How does a binder grip an exposed β-sheet where leucines and valines lie among serines, with charged residues nearby? Covering nonpolar side chains releases water favorably, but burying a polar group without a partner carries a cost. This is the problem that a site on ACR, from Varibaculum, poses for a nanobody. Every structure and outcome here is computed, and none is measured.

Target: MKQVKKATIPLELTGLGSSEGDSKTWQLQVTLPKAIGTEDMAVPAGQSLELQLLAVAISEGVSLSVNGAARAEGKCVRCLQPLEKSLDFSLSRVYYYPEELAHLLNEVSDDSSVYADLDEAYQVQPDSRLDLEPLLIDAIVPQIPYSVLCSPDCPGLCPECGIMLAKAEAGHHHEKIDPRWSVLANLFDEQEKKDE

Starting nanobody: QVQLVESGGGLVQAGGSLRLSCAASGFTVTNNLMAWYRQAPGKEREWVAAIIPGEDITRYADSVKGRFTISRDNAKNTVYLQMNSLKPEDTAVYYCNVKGFKGLPAGDEYWGQGTQVTVSA

Folding the sequences together gives this model.
Amino acid sequence: MKQVKKATIPLELTGLGSSEGDSKTWQLQVTLPKAIGTEDMAVPAGQSLELQLLAVAISEGVSLSVNGAARAEGKCVRCLQPLEKSLDFSLSRVYYYPEELAHLLNEVSDDSSVYADLDEAYQVQPDSRLDLEPLLIDAIVPQIPYSVLCSPDCPGLCPECGIMLAKAEAGHHHEKIDPRWSVLANLFDEQEKKDE
Amino acid sequence: QVQLVESGGGLVQAGGSLRLSCAASGFTVTNNLMAWYRQAPGKEREWVAAIIPGEDITRYADSVKGRFTISRDNAKNTVYLQMNSLKPEDTAVYYCNVKGFKGLPAGDEYWGQGTQVTVSA
Repeated sequence: MKQVKKATIPLELTGLGSSEGDSKTWQLQVTLPKAIGTEDMAVPAGQSLELQLLAVAISEGVSLSVNGAARAEGKCVRCLQPLEKSLDFSLSRVYYYPEELAHLLNEVSDDSSVYADLDEAYQVQPDSRLDLEPLLIDAIVPQIPYSVLCSPDCPGLCPECGIMLAKAEAGHHHEKIDPRWSVLANLFDEQEKKDE
Repeated sequence: QVQLVESGGGLVQAGGSLRLSCAASGFTVTNNLMAWYRQAPGKEREWVAAIIPGEDITRYADSVKGRFTISRDNAKNTVYLQMNSLKPEDTAVYYCNVKGFKGLPAGDEYWGQGTQVTVSA
């Protein structure tokens, strides 16, 4: 029998009845042990989250719902300005009893077409605990923008001097033409004028 | 004020269908745990079905799986129980229930008045 990994953010199911349909709610303050997010933006480790939780006993395990908010931090991928985003999240997932999960995994192994959506992280732990970490990851990460931008049309930084292009004067540029090539540039300008 | 009003009960022949409605006021059905219970004469009230807040995850007692479907209409703030392939043992008073999660105090619980369902052989 394989050992189930110890919960990173444990929830004890004390007070949840064993009858199907029994339910319990919590309002908890949870300090993240690790950052949750993407390379570009994350809710930092050490942030305290206020979570509302609802558990419902079902035949295959426990259905757990979370509702909460977090503050993610990152930098604009174009101009590198630091920014924060308030995230609201809500998600429900089934945590399976170990015997039920093992049964389902045996059926999936016999039929490879139904593999993909069972996550062993969503197990009811020994001593009737749940790990909130996978639920929080799955609830929070989708709320982070694919492109982390300070504005939708951020022009970024000038590659020559590093000035923020949003603050640069109109027509900002740097002269790159070698003086030996200035005669050629004049010819192109004269040709452009004749194409009227 | 929280209110739950059931309707749609009645007399039906075995193998028939009924749809129960639970009109809710004073809270949002989408944000809270909505459930149906039933109580047959001389028996304890038993859980029938629930719809989980948010993602429309539904769950059913073993005795009704495959025959009953719980759903909700967020625009009408109403929960339904579609009952198909009814059996005489489904005869009971059916109750709508809410347990608070969001917008109601967590763990607060409210019940409707019930609607009678009678299934004749």

Numbering runs sequentially along each chain, without an antibody scheme. Replacements are always in the nanobody, and each trial is compared with the baseline, the best design so far.

## Trial 1: L33F/P53L/E55P/G107W

Does the L33F/P53L/E55P/G107W variant gain or lose predicted affinity? It loses a great deal.

In the starting design, Leu33 in CDR1 rests on target Leu54 and Val56. In CDR2, Pro53 meets target Leu54 and forms a backbone hydrogen bond to Ser92, while Glu55 pairs with target Arg93. Gly107 in CDR3 grazes target Thr25. The variant cannot be placed reliably, so no single replacement can be blamed.

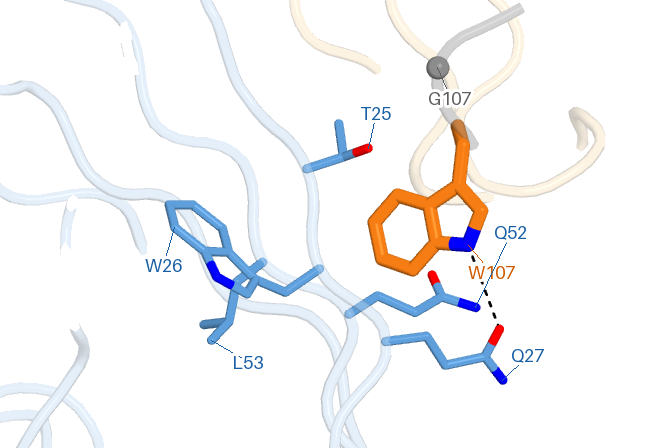
G107W near target Thr25, Gln27 and Gln52, with the old side chain gray, the new one orange and target residues blue. Each close-up shows one of several predicted models, with close polar atoms joined by dashes; only those that persist from model to model count as bonds in the text.

## Trial 2: K99N

Is K99N likely to strengthen binding? No, it is predicted to weaken it.

Lys99 in CDR3 hydrogen-bonds to target Ser23, whereas Asn99 keeps no consistent contact. Lysine's length or charge may matter here.

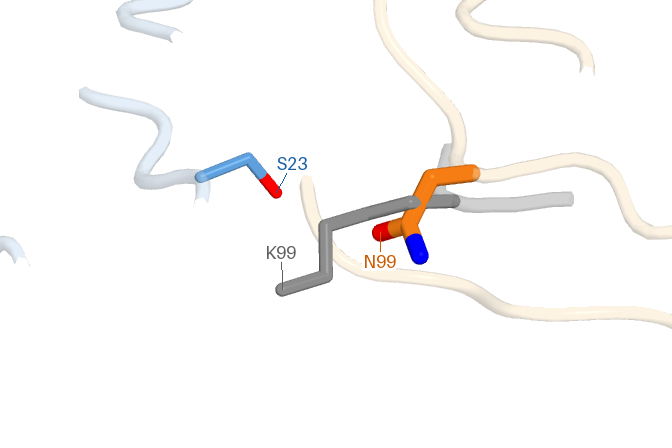
K99N beside target Ser23.

## Trial 3: I52L/E55G/K99N/K102E

Is the I52L/E55G/K99N/K102E variant predicted to bind more strongly? No, it appears to bind more weakly.

In CDR2, position 52 trades target Val56 for the more polar Ser63, and Gly55 gives up the salt bridge to target Arg93. In CDR3, Glu102 only brushes target Asn67, which Lys102 lay against. Asn99 does hydrogen-bond to target Ser23 this time, so that bond alone does not rescue the design.

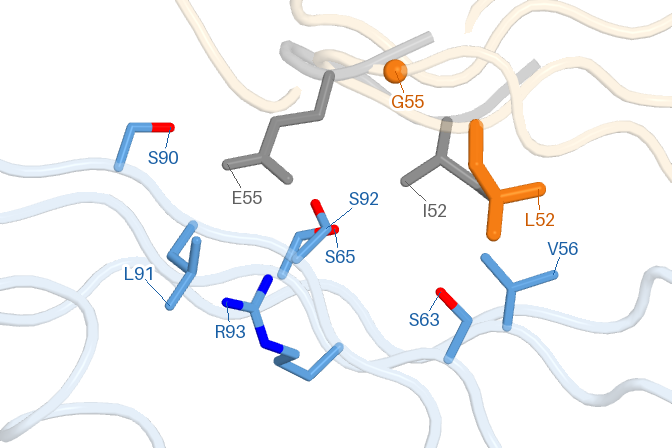
I52L and E55G with target Val56, Ser63 and Arg93.

## Trial 4: K99H

Where does K99H stand against the baseline in predicted binding? Far behind it.

The lysine that reached target Ser23 becomes a shorter, mostly neutral ring, and no dependable complex emerges. Together with K99N, this suggests a preference for a long, flexible, positive side chain.

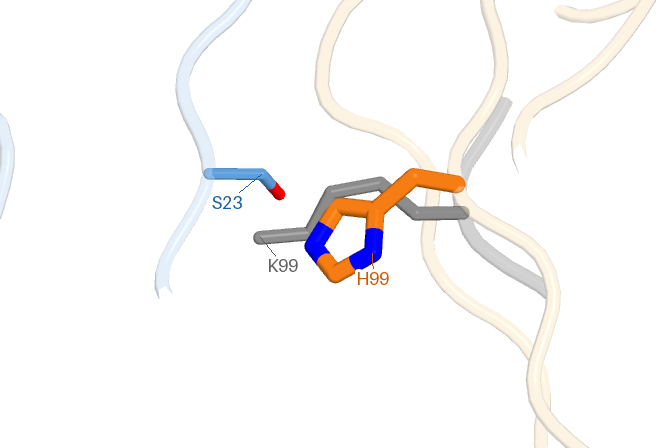
K99H beside target Ser23.

## Trial 5: P53L

Does P53L raise or lower the computed affinity? It lowers it.

Leu53 keeps the contact with target Leu54 and adds Ser65, but the backbone hydrogen bond to target Ser92 disappears. Proline's ring restricts the backbone and may hold CDR2 in a shape that extra nonpolar surface cannot make up for.

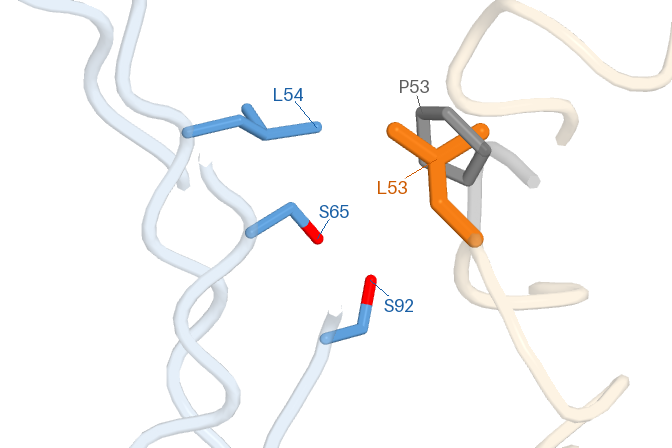
P53L among target Leu54, Ser65 and Ser92.

## Trial 6: I52L/E55G/K99N/K102P

Should we expect I52L/E55G/K99N/K102P to strengthen binding? No, it is expected to weaken it sharply.

These positions originally touch target Val56, Arg93, Ser23 and Asn67, respectively; the variant has no trustworthy placement. It differs from trial 3 only in having proline rather than glutamate at 102. Proline may distort CDR3, at least in this already altered background.

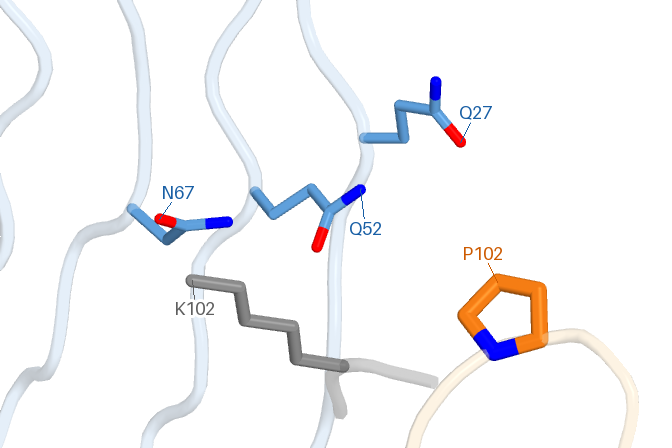
K102P laid onto the earlier design's pose, near target Gln27, Gln52 and Asn67.

## Trial 7: A106I

Is the A106I variant predicted to bind more tightly? Yes, it appears to.

Ala106 in CDR3 scarcely reaches target Thr25, while Ile106 lies against Thr25, Gln27 and Gln52. Although polar, these target side chains have carbon atoms that a larger, branched hydrophobic group can cover, which probably explains the gain. A106I is carried forward into the baseline.

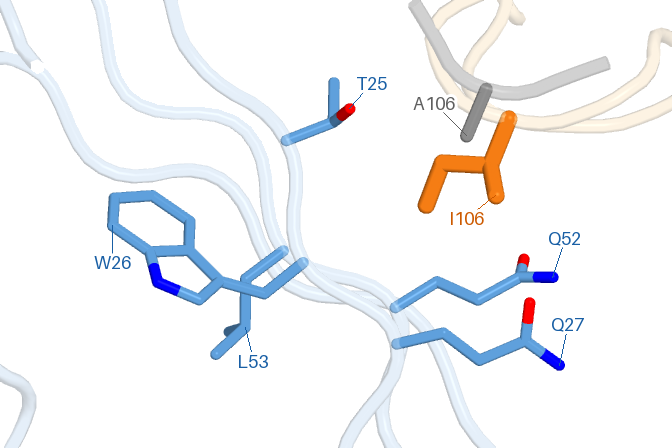
A106I with target Thr25, Gln27 and Gln52.

## Trial 8: I52P

How does I52P compare with the baseline in modelled binding? It falls behind.

Ile52 makes a hydrophobic contact with target Val56. Pro52 loses it and only skims target Ser63 and Ser65. Leucine also left Val56 in trial 3, so isoleucine's particular shape may suit this spot.

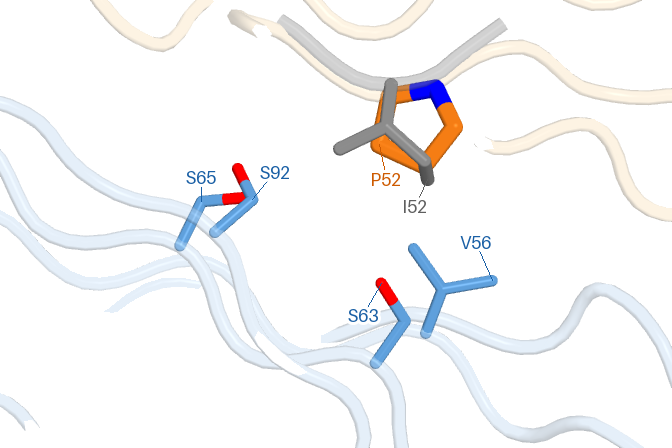
I52P near target Val56, Ser63 and Ser65.

## Trial 9: L33N/E55L/R59F/K102V

Does the L33N/E55L/R59F/K102V variant gain or lose predicted affinity? It gains affinity.

Arg59 in CDR2 lay on target Ile58 and formed a salt bridge with Glu60. Phe59 contacts both and adds target Val94 and Tyr96, a largely hydrophobic patch suited to an aromatic ring. The other new residues touch lightly: Asn33 grazes target Val56, having left Leu54; Leu55 skims target Ser92 and Arg93, where Glu55 in the baseline rested on Ser92; and Val102 brushes target Asn67 and Ser90.

The nanobody also shifts. Ile52 moves from target Val56 to Val94, and Pro53 leaves target Leu54. In the framework, Tyr37 gains a hydrogen bond to the backbone of target Gly21, Trp47 gains target Ser59, and Asp62 escapes the like charge of target Glu20. Phe59 is a plausible contributor, but this trial isolates none of the replacements. All four join A106I in the baseline.

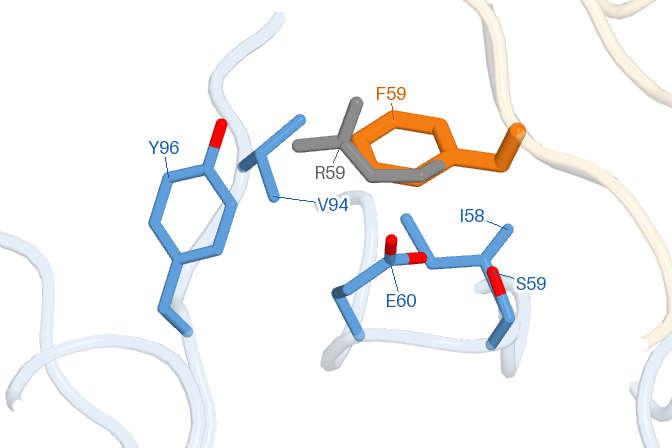
R59F with target Ile58, Glu60, Val94 and Tyr96, the old binder laid onto the new pose.

## Trial 10: N33D/P53V/I57L/F101I

Is N33D/P53V/I57L/F101I likely to improve binding? No, the prediction is much weaker binding.

In the baseline, Phe101 in CDR3 spreads over target Ser65, Val66, Asn67, Ser90 and Leu91, with a backbone hydrogen bond to Asn67. Pro53 rests on target Ser92, while Asn33 and Ile57 lightly touch target Val56 and Tyr96, respectively. The variant finds no reliable fit. Losing the broad ring at 101 is one possible cause among the four changes.

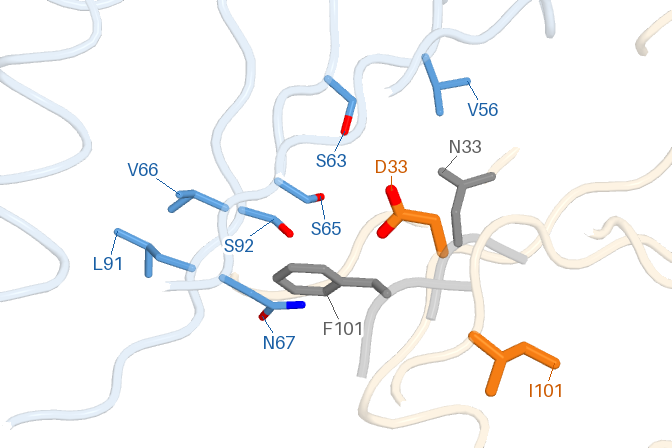
F101I and N33D laid onto the earlier design's pose, near target Val56, Ser65, Asn67 and Leu91.

## Trial 11: L55R

Is the L55R variant predicted to bind more strongly? No, it appears to bind far more weakly.

Leu55 only skims target Ser92 and Arg93, but Arg55 puts a positive charge beside that arginine. The nanobody shifts: Trp47, Ile52 and Pro53 lose target Ser59, Val94 and Ser92, respectively, and Asp62 again approaches target Glu20. Repulsion may contribute, and new contacts from Asn33 to target Leu54 and Phe59 to target Ser63 do not appear to compensate.

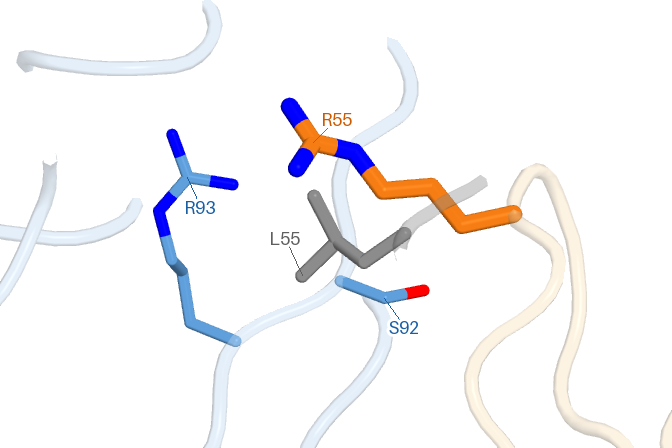
L55R beside target Ser92 and Arg93.

## Trial 12: F59W

Where does F59W fall relative to the baseline in predicted binding? Far behind it.

Trp59 keeps target Ile58 and Glu60 but loses Val94 and Tyr96. Ile52 slips from target Val94 to Ser63, and Trp47 and Pro53 lose target Ser59 and Ser92. The larger ring seems unable to settle where phenylalanine does.

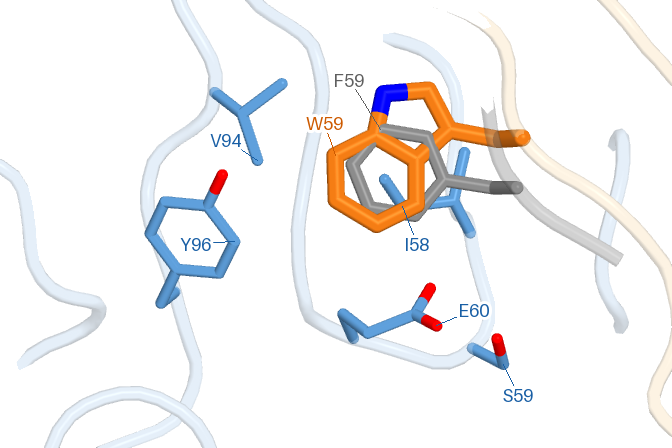
F59W with target Ile58, Glu60, Val94 and Tyr96.

## Trial 13: L55D

Does L55D increase or decrease the computed affinity? It decreases it greatly.

Asp55 turns leucine's light touch into a salt bridge with target Arg93. However, Trp47, Ile52 and Phe59 lose target Ser59, Val94 and Tyr96, respectively. An exposed ion pair may be worth less than this packing. Since both charges fare badly at 55, repulsion cannot be the whole explanation there; this baseline seems to prefer a neutral residue.

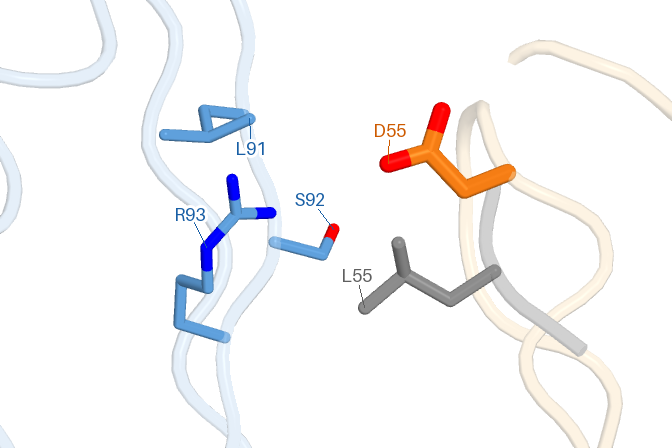
L55D with target Leu91, Ser92 and Arg93.

## Trial 14: I52L/P53L/G100R/F101Y

Should we expect I52L/P53L/G100R/F101Y to strengthen binding? No, it is expected to weaken it severely.

The replacements alter the residues resting on target Val94 and Ser92, put a long charged chain where Gly100 grazes target Leu54, and add a hydroxyl to the ring covering target Val66 and Leu91. The resulting complex is too uncertain for contacts to explain the loss. P53L was unfavorable alone, though in an earlier pose.

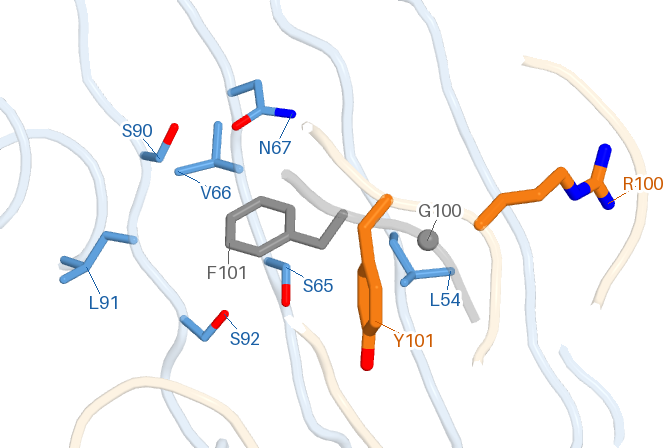
F101Y and G100R laid onto the earlier design's pose, near target Leu54, Val66, Asn67 and Leu91.

## Trial 15: F59Y

Is the F59Y variant predicted to bind more tightly? No, it appears to bind much more weakly.

Tyr59 retains target Ile58 and Val94 and picks up Ser63, but loses Glu60 and Tyr96. As with tryptophan, Trp47, Ile52 and Pro53 lose target Ser59, Val94 and Ser92. Even an added hydroxyl seems to upset the fit, perhaps through its bulk or its need for a polar partner.

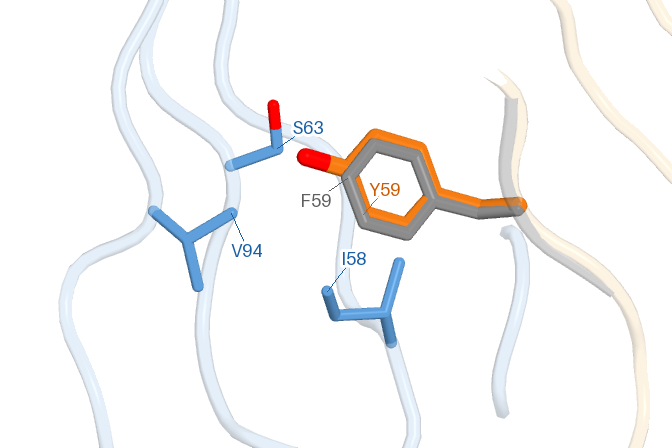
F59Y with target Ile58, Ser63 and Val94, the old binder laid onto the new pose.

## What the target asks of a binder

The best design comes from trial 9 and carries L33N/E55L/R59F/K102V/A106I. It is predicted to bind far better than the starting nanobody, with a confidently modelled interface.

Final nanobody: QVQLVESGGGLVQAGGSLRLSCAASGFTVTNNNMAWYRQAPGKEREWVAAIIPGLDITFYADSVKGRFTISRDNAKNTVYLQMNSLKPEDTAVYYCNVKGFVGLPIGDEYWGQGTQVTVSA

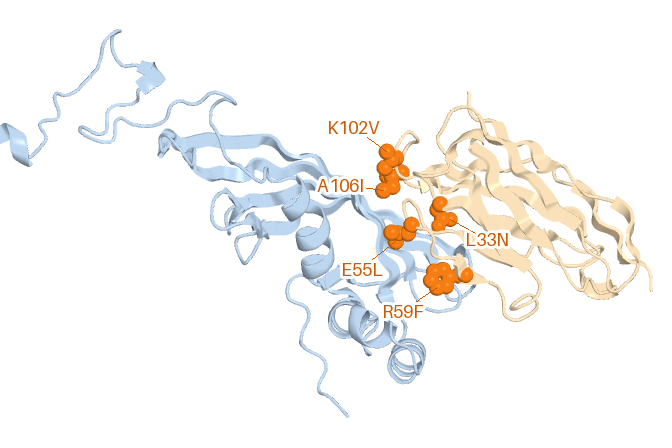
The whole final complex, with the target pale blue, the binder pale orange and side chains that differ from the start as orange spheres.

The predictions favor hydrophobic side chains of closely matched shape. Phenylalanine at 59 covers target Ile58, Glu60, Val94 and Tyr96, supported by Ile52 on target Val94 and Pro53 on target Ser92. Isoleucine at 106 ends up against target Gln52, Leu53 and Leu54. Phe101 spans the target strands bearing Val66 and Leu91, although it is never replaced alone.

Polar contacts complete the modelled interface. The long Lys99 lies on target Ser23 and, like Tyr37, hydrogen-bonds to the backbone of target Gly21. In the framework, Trp47 covers target Glu20, Gly21, Ile58 and Ser59, Tyr60 forms a backbone hydrogen bond to target Ser59, and Lys65 pairs with target Glu60.

The predictions argue against larger rings at 59, arginine or aspartate at 55 in the final pose, shorter residues at 99, leucine at 53, and proline at 52 or possibly 102. They favor preserving the packing across the sheet over adding a salt bridge at its expense.